# Fitting a nanobody to a small zinc finger protein

The nanobody covered a mixed surface on the small CPxCG-related zinc finger protein from Haloferacales: a strand presenting a proline among charged residues, and a helical region offering both nonpolar and charged side chains. All structures and binding outcomes described here were computed rather than measured.

Target sequence: MSETYLCSVCREPTERSYGVRYIVLTCPACGRHGRHVHASLVPLLDRVPESERSDDWEDRPLDERLLEALERGDISLGDTAV

Starting nanobody: EVQLLESGGGLVQPGGSLRLSCAASGFTVSSYVTYWVRQAPGKGPEWVSTITSDSGSTYYADSVKGRFTISRDNSKNTLYLQMNSLRAEDTAVYYCAKAEKSSYDSAKRYRGQGTLVTVSS

Co-folded model of the target and the binder:
């Protein structure tokens, strides 16, 4: 079974069958080595209040946004299938 | 041989709409994650939207969320991007692409030649 992982920096999708929250890859599009997050986690970022979003929110890596949101309590991974 | 052929680009006024098409051959579009990337003049590539293989879940860049819709027609083996409320900053060459299922082929990406969208008053 194949699942979608998005590069934290450039959002390039990759299909893998690991069933985990993130994998570490060298991105084939941007060349960055880092976390590729399970695509199902990305909509959780919509729960972050606009007042907590930095000026550069749209440019921030997905994994950084998710980790900050978890630490603040804006999101919970108990809401996800992964 | 995998081929992707984009079409539907053109000149449109701000606020207008276009629908891009991506005819795929050499693979079944519903069996792979497929996506759109755009490249504005003098800038690097920017991911736009992704549709997943099984469930058809869709994801969008913040800059296009609410204005663009990715979809596919499996009977025509074709990927679409409906673009509404177009802005000057949407001007770019748009490419459709197919994601790889294996890390061994991670350096090989499949995309077409692109279709130019120009949004100009």

Residues were numbered sequentially along each chain, without an antibody numbering scheme. CDR1, CDR2 and CDR3 denote the nanobody's three binding loops. Each round made one or more replacements in the best design so far, called the parent, and was judged against it.

## 1. Ser53Ala

Put simply, Ser53Ala was predicted to make the binder stick less tightly. Ser53, in CDR2, had formed a hydrogen bond with target Glu15. Alanine lacks the hydroxyl for that bond, a plausible reason for the setback, although the variant could not be placed reliably on the target.

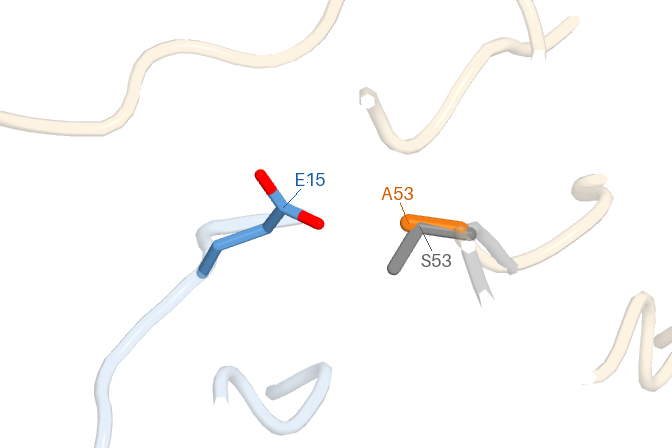
Ser53Ala beside target Glu15, with the old side chain gray, the new one orange and target residues blue. Dashes in these pictures mark polar contacts in a single prediction; the description keeps to bonds found in a majority of the models.

## 2. Tyr35Ala

What Tyr35Ala did to predicted binding was weaken it. This CDR1 tyrosine had lain against target Glu12 and Pro13 and hydrogen-bonded to the glutamate. Aromatic rings pack well against proline, and alanine's methyl group probably could not fill the vacated space.

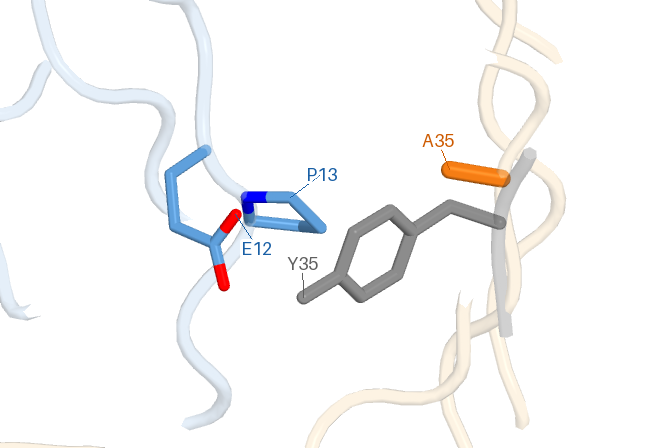
Tyr35Ala with target Glu12 and Pro13.

## 3. Tyr59Trp + Glu100Tyr + Lys101Arg

The variant Tyr59Trp + Glu100Tyr + Lys101Arg showed a loss in computed affinity. Tyr59 in CDR2 had rested on the target's helical Ala39 and Pro43. In CDR3, Glu100 had made a backbone hydrogen bond with target Glu15, which Lys101 also touched. Three larger side chains may have crowded the interface, but their effects could not be separated.

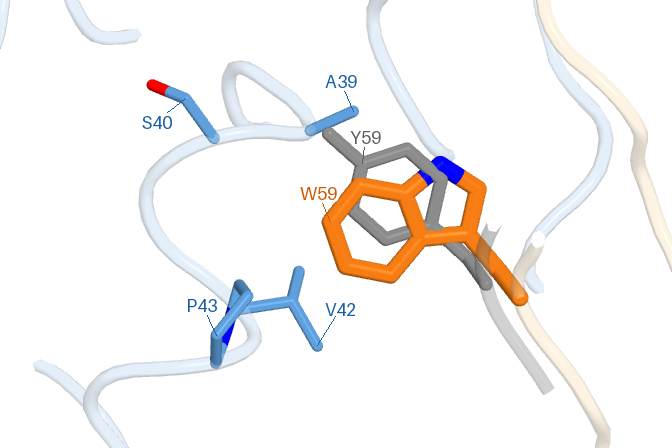
Tyr59Trp with target Ala39, Ser40, Val42 and Pro43.

## 4. Asp54Gly + Lys101His + Arg109Lys

With Asp54Gly + Lys101His + Arg109Lys, the modelled binder held the target less firmly. Asp54 in CDR2 had only grazed target Met1, whereas CDR3's Lys101 had leaned on target Glu15, and its Arg109 on target Pro28 and Ala29. Shorter side chains may have lost that reach. The starting design remained the parent.

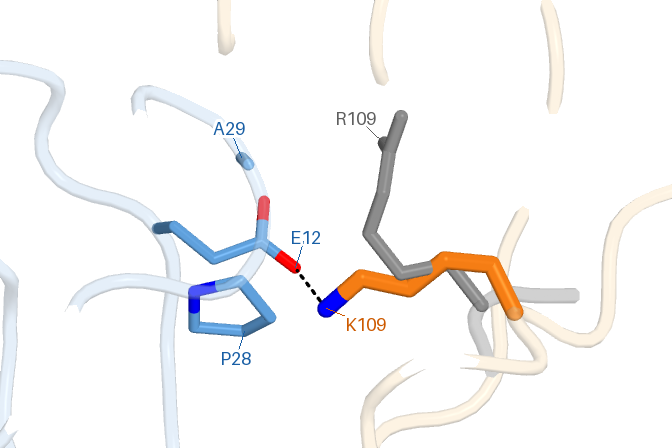
Arg109Lys with target Glu12, Pro28 and Ala29.

## 5. Tyr35Trp

Tyr35Trp gave a predicted better binder than the parent. Tryptophan gave up the hydrogen bond to target Glu12 but still covered Glu12 and Pro13, suggesting that a broad ring mattered more than the hydroxyl.

Elsewhere, binder Arg109 gained hydrogen bonds to target Thr14 and the Pro13 backbone, and binder Asp105 formed a salt bridge with target Arg16. The binder's Val33 and Ala99 lost their packing against target Thr4 and Pro13, respectively, and its Glu100 lost the backbone bond to Glu15. Trp35 was carried forward.

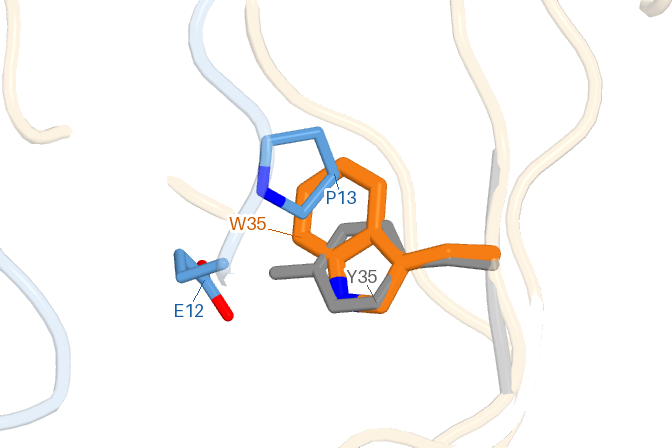
Tyr35Trp with target Glu12 and Pro13.

## 6. Thr50Lys + Asp54Gly + Tyr104Phe

Once Thr50Lys + Asp54Gly + Tyr104Phe was in the sequence, expected affinity was far lower. In the parent's CDR2, Thr50 sat against target Pro13, and Asp54 hydrogen-bonded to the backbone of target Ser2. Tyr104 in CDR3 merely brushed target Arg16. A long, charged lysine beside the proline or the loss of the aspartate's bond could each have contributed.

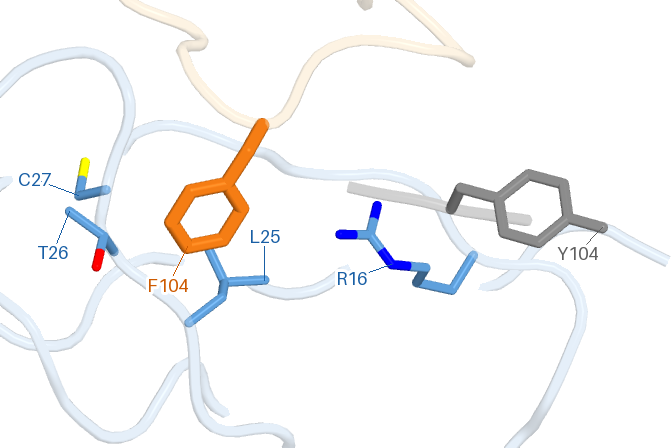
Tyr104Phe, overlaid on the parent's pose, with target Arg16, Leu25, Thr26 and Cys27.

## 7. Val33Ala

In short, Val33Ala made the binder stick far less tightly in the prediction. Val33 in CDR1 had nestled against target Pro13 and Glu15. Removing two methyl groups probably left too little side chain to meet the strand.

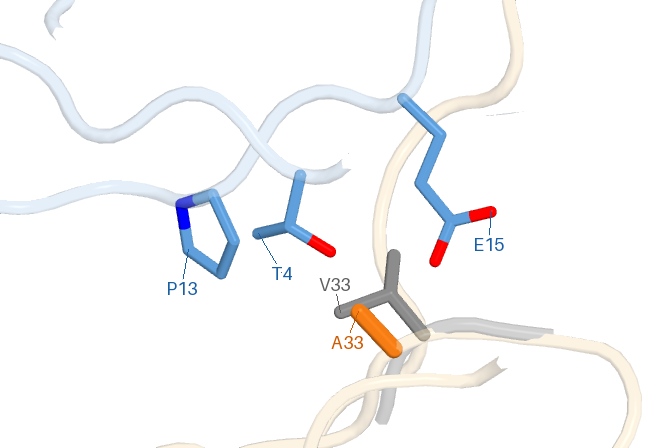
Val33Ala with target Thr4, Pro13 and Glu15.

## 8. Trp35Glu

What Trp35Glu did to modelled binding was weaken it greatly. The CDR1 ring covering target Glu12 and Pro13 gave way to a negative charge. Lost packing and repulsion from Glu12 were both plausible causes, though no dependable bound structure emerged to distinguish them.

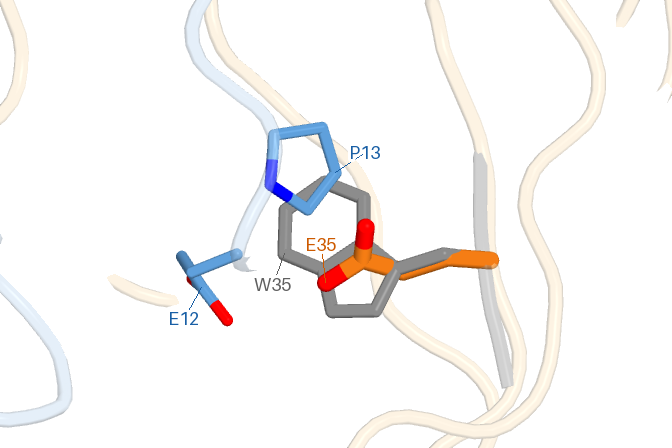
Trp35Glu, overlaid on the parent's pose, with target Glu12 and Pro13.

## 9. Asp54Lys

The variant Asp54Lys showed a large loss in predicted affinity. The CDR2 aspartate had hydrogen-bonded to the backbone of target Ser2. A carboxylate can accept a bond from a backbone amide, whereas lysine's charged tip cannot, which may explain the loss.

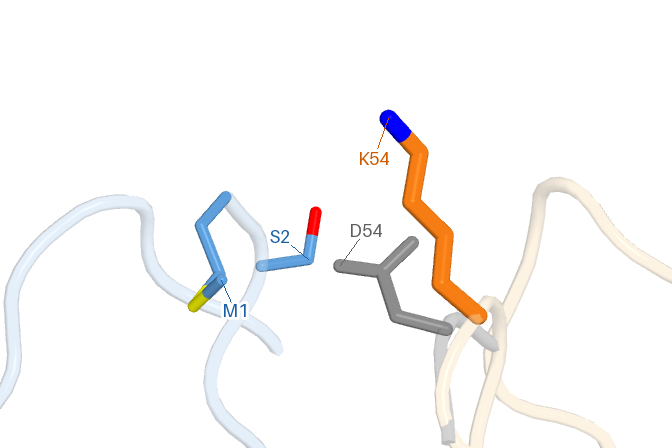
Asp54Lys, overlaid on the parent's pose, with target Met1 and Ser2.

## 10. Tyr59Gln

With Tyr59Gln, the binder was predicted to hold the target much less firmly. The parent's CDR2 tyrosine lay across target Ala39, Ser40 and Pro43. Flexible, polar glutamine was probably a poor match for this largely nonpolar helical patch.

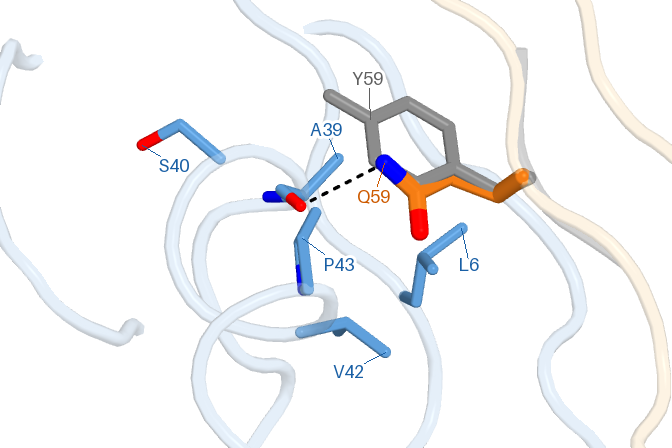
Tyr59Gln with target Leu6, Ala39, Ser40, Val42 and Pro43.

## 11. Trp35Tyr + Ser53Ala + Lys101Pro

Trp35Tyr + Ser53Ala + Lys101Pro gave a predicted binder far poorer than the parent. It restored the smaller ring over target Glu12 and Pro13 and removed the hydroxyl that bonded to target Glu15, both disfavored in earlier comparisons. Binder Lys101 had scarcely met target Ser2 and Glu15, but proline might also have distorted CDR3.

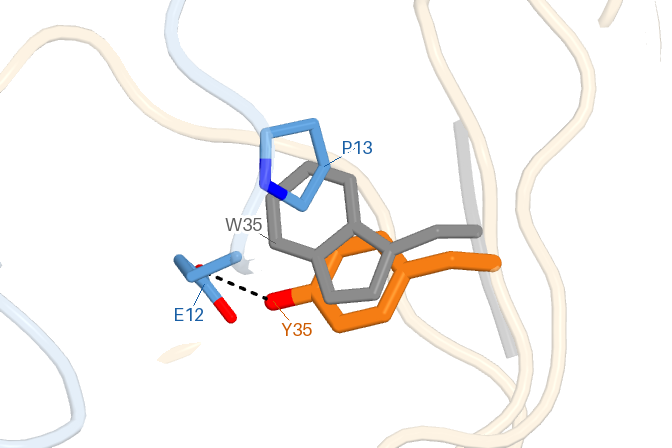
Trp35Tyr with target Glu12 and Pro13.

## 12. Arg109Leu

Once Arg109Leu was in place, computed affinity was much lower. This CDR3 arginine had formed a salt bridge with target Glu12, hydrogen-bonded to Thr14 and the Pro13 backbone, and rested against Pro28. Leucine could supply nonpolar surface but none of those polar interactions, the likely reason for the drop.

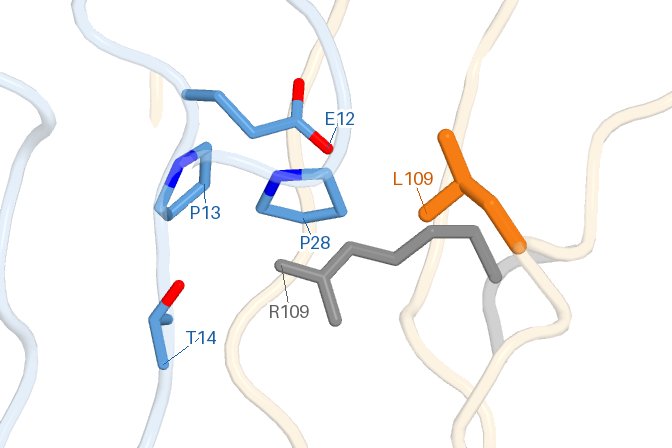
Arg109Leu, overlaid on the parent's pose, with target Glu12, Pro13, Thr14 and Pro28.

## 13. Ser102Lys + Asp105Gly + Arg109Leu

Put simply, Ser102Lys + Asp105Gly + Arg109Leu made the modelled binder stick far less tightly. These CDR3 replacements removed both the arginine's polar network and Asp105's salt bridge to target Arg16. Binder Ser102 had only skimmed target Glu15 and Arg16. Because Arg109Leu alone had been so costly, little could be inferred about its companions.

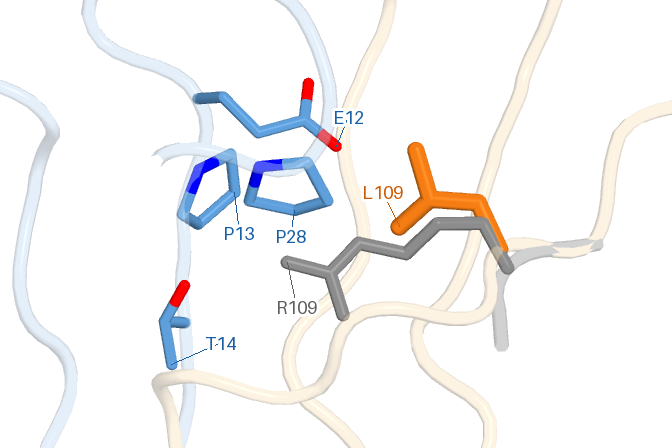
Arg109Leu in the triple variant, overlaid on the parent's pose, with target Glu12, Pro13, Thr14 and Pro28.

## 14. Ala107Gly

What Ala107Gly did to predicted binding was strengthen it. Neither residue at this CDR3 position made a lasting target contact, so direct interactions did not explain the gain. Glycine may have let the loop settle differently: binder Lys101 gained a hydrogen bond to target Ser2 and packing against Glu15, while binder Asp105 traded its salt bridge with target Arg16 for a backbone hydrogen bond. Binder Tyr59 lost touch with target Ser40. Gly107 joined Trp35 in the parent.

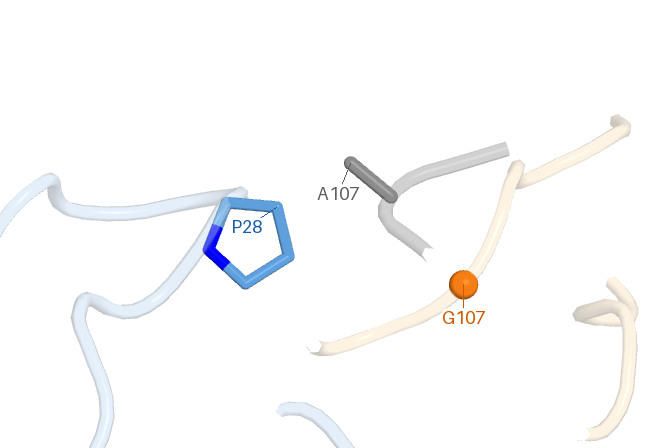
Ala107Gly with target Pro28.

## 15. Val33Ala

The variant Val33Ala, made from the new parent, showed a large loss in computed affinity. Binder Val33 had still pressed against target Pro13 and Glu15, with a backbone hydrogen bond to the latter. Alanine has the same backbone, so the repeated loss pointed to side-chain fit.

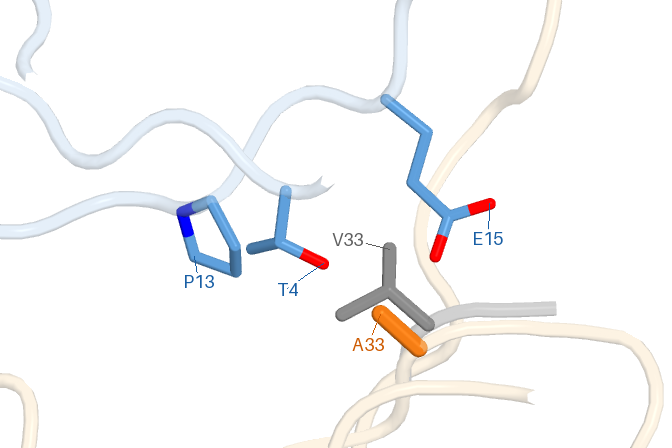
Val33Ala with target Thr4, Pro13 and Glu15.

## 16. Ser57Thr + Tyr59Val + Ala99Ile

With Ser57Thr + Tyr59Val + Ala99Ile, the binder was predicted to hold the target far more firmly. Two positions that had lacked steady contacts now made them: Thr57 in CDR2 met target Pro43, and Ile99 in CDR3 met target Glu15. Binder Val59 kept target Pro43 but exchanged Ala39 for Leu6 and Val42, natural partners for a branched nonpolar side chain.

Binder Val33 also regained target Thr4. The gain came despite binder Trp35 leaving target Glu12, binder Thr50 leaving target Pro13, and binder Ser53 losing its bond to target Glu15. All three replacements were carried forward, though this round could not apportion the credit.

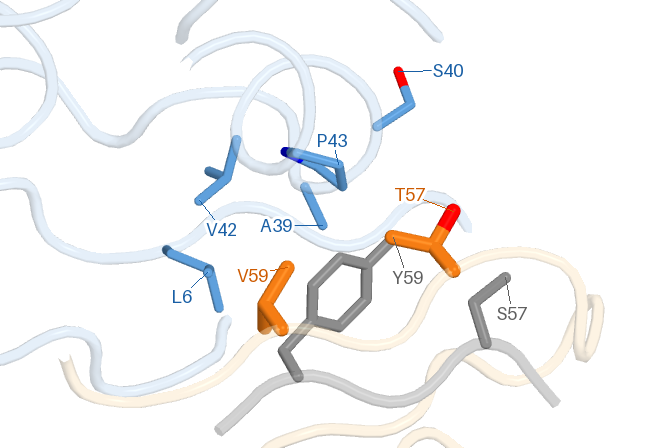
Tyr59Val and Ser57Thr with target Leu6, Ala39, Ser40, Val42 and Pro43.

## 17. Val33Asn

Val33Asn was expected to give a much poorer binder than the parent. The CDR1 valine had fitted against target Thr4, Pro13 and Glu15. Asparagine is similar in size but polar and differently shaped. Together with the alanine results, this suggested that the site needed both bulk and nonpolar character.

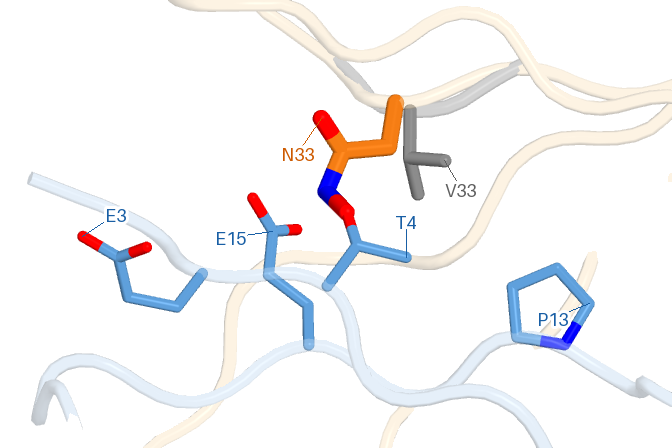
Val33Asn with target Glu3, Thr4, Pro13 and Glu15.

## 18. Thr52Arg + Ser53Ile + Arg109Asn

Once Thr52Arg + Ser53Ile + Arg109Asn was introduced, predicted affinity was far lower. In CDR2, Thr52 had rested on target Thr4, while Ser53 only grazed target Ser2 and Glu15. Larger residues there may have crowded the target, and a short, neutral asparagine in CDR3 could not reproduce Arg109's salt bridge to target Glu12. No single cause was isolated.

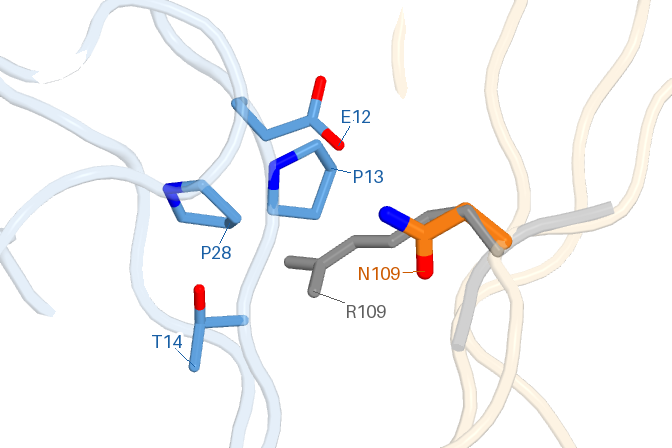
Arg109Asn, overlaid on the parent's pose, with target Glu12, Pro13, Thr14 and Pro28.

## 19. Val59Tyr

In short, Val59Tyr was predicted to make the binder stick much less tightly. The restored CDR2 tyrosine returned to target Ala39 and kept Pro43, giving up Leu6 and Val42. Binder Trp35 regained target Glu12, but binder Thr52 lost target Thr4. This single reversal showed that valine mattered in this parent, probably because its compact shape suited the nonpolar patch.

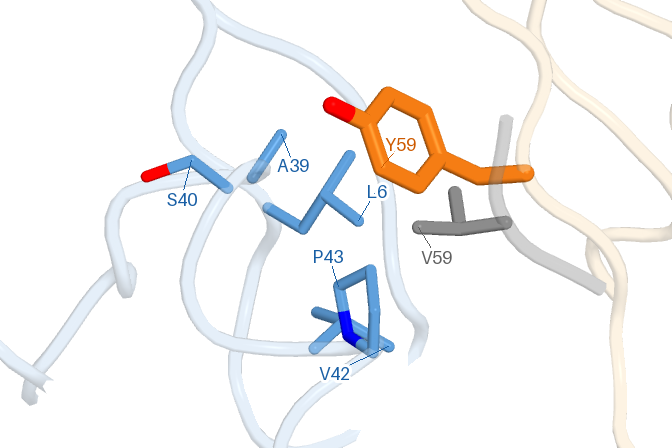
Val59Tyr with target Leu6, Ala39, Ser40, Val42 and Pro43.

## What the target wanted from a binder

The best design came from round 16. It carried Tyr35Trp + Ser57Thr + Tyr59Val + Ala99Ile + Ala107Gly and was predicted to bind far better than the start, through a confidently modelled interface.

Final nanobody: EVQLLESGGGLVQPGGSLRLSCAASGFTVSSYVTWWVRQAPGKGPEWVSTITSDSGTTVYADSVKGRFTISRDNSKNTLYLQMNSLRAEDTAVYYCAKIEKSSYDSGKRYRGQGTLVTVSS

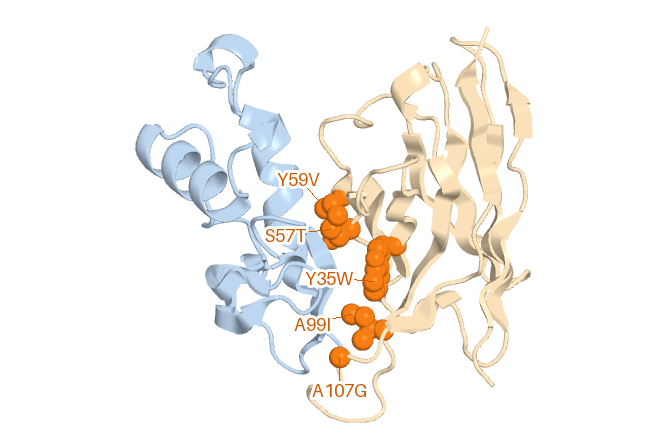
The final complex, with the target pale blue, the binder pale orange and side chains that differ from the start as orange spheres.

Along the target's strand, the predictions favored a branched nonpolar valine at binder position 33, a broad tryptophan ring at 35 over target Pro13, and arginine at 109 to bond with target Glu12, Pro13 and Thr14. Against target Leu6, Val42 and Pro43, they favored compact valine at binder position 59. Glycine at 107 appeared to help indirectly, while Thr57 and Ile99 added packing but were never tested alone.

The untouched framework also took part: binder Trp47 lay against target Arg11, and binder Asp62 and Lys65 formed salt bridges with target Arg65 and Asp46, respectively.

In the binder, the predictions argued against small or polar residues at 33, alanine or glutamate at 35, lysine at 54, glutamine or a return to tyrosine at 59, and giving up the arginine at 109.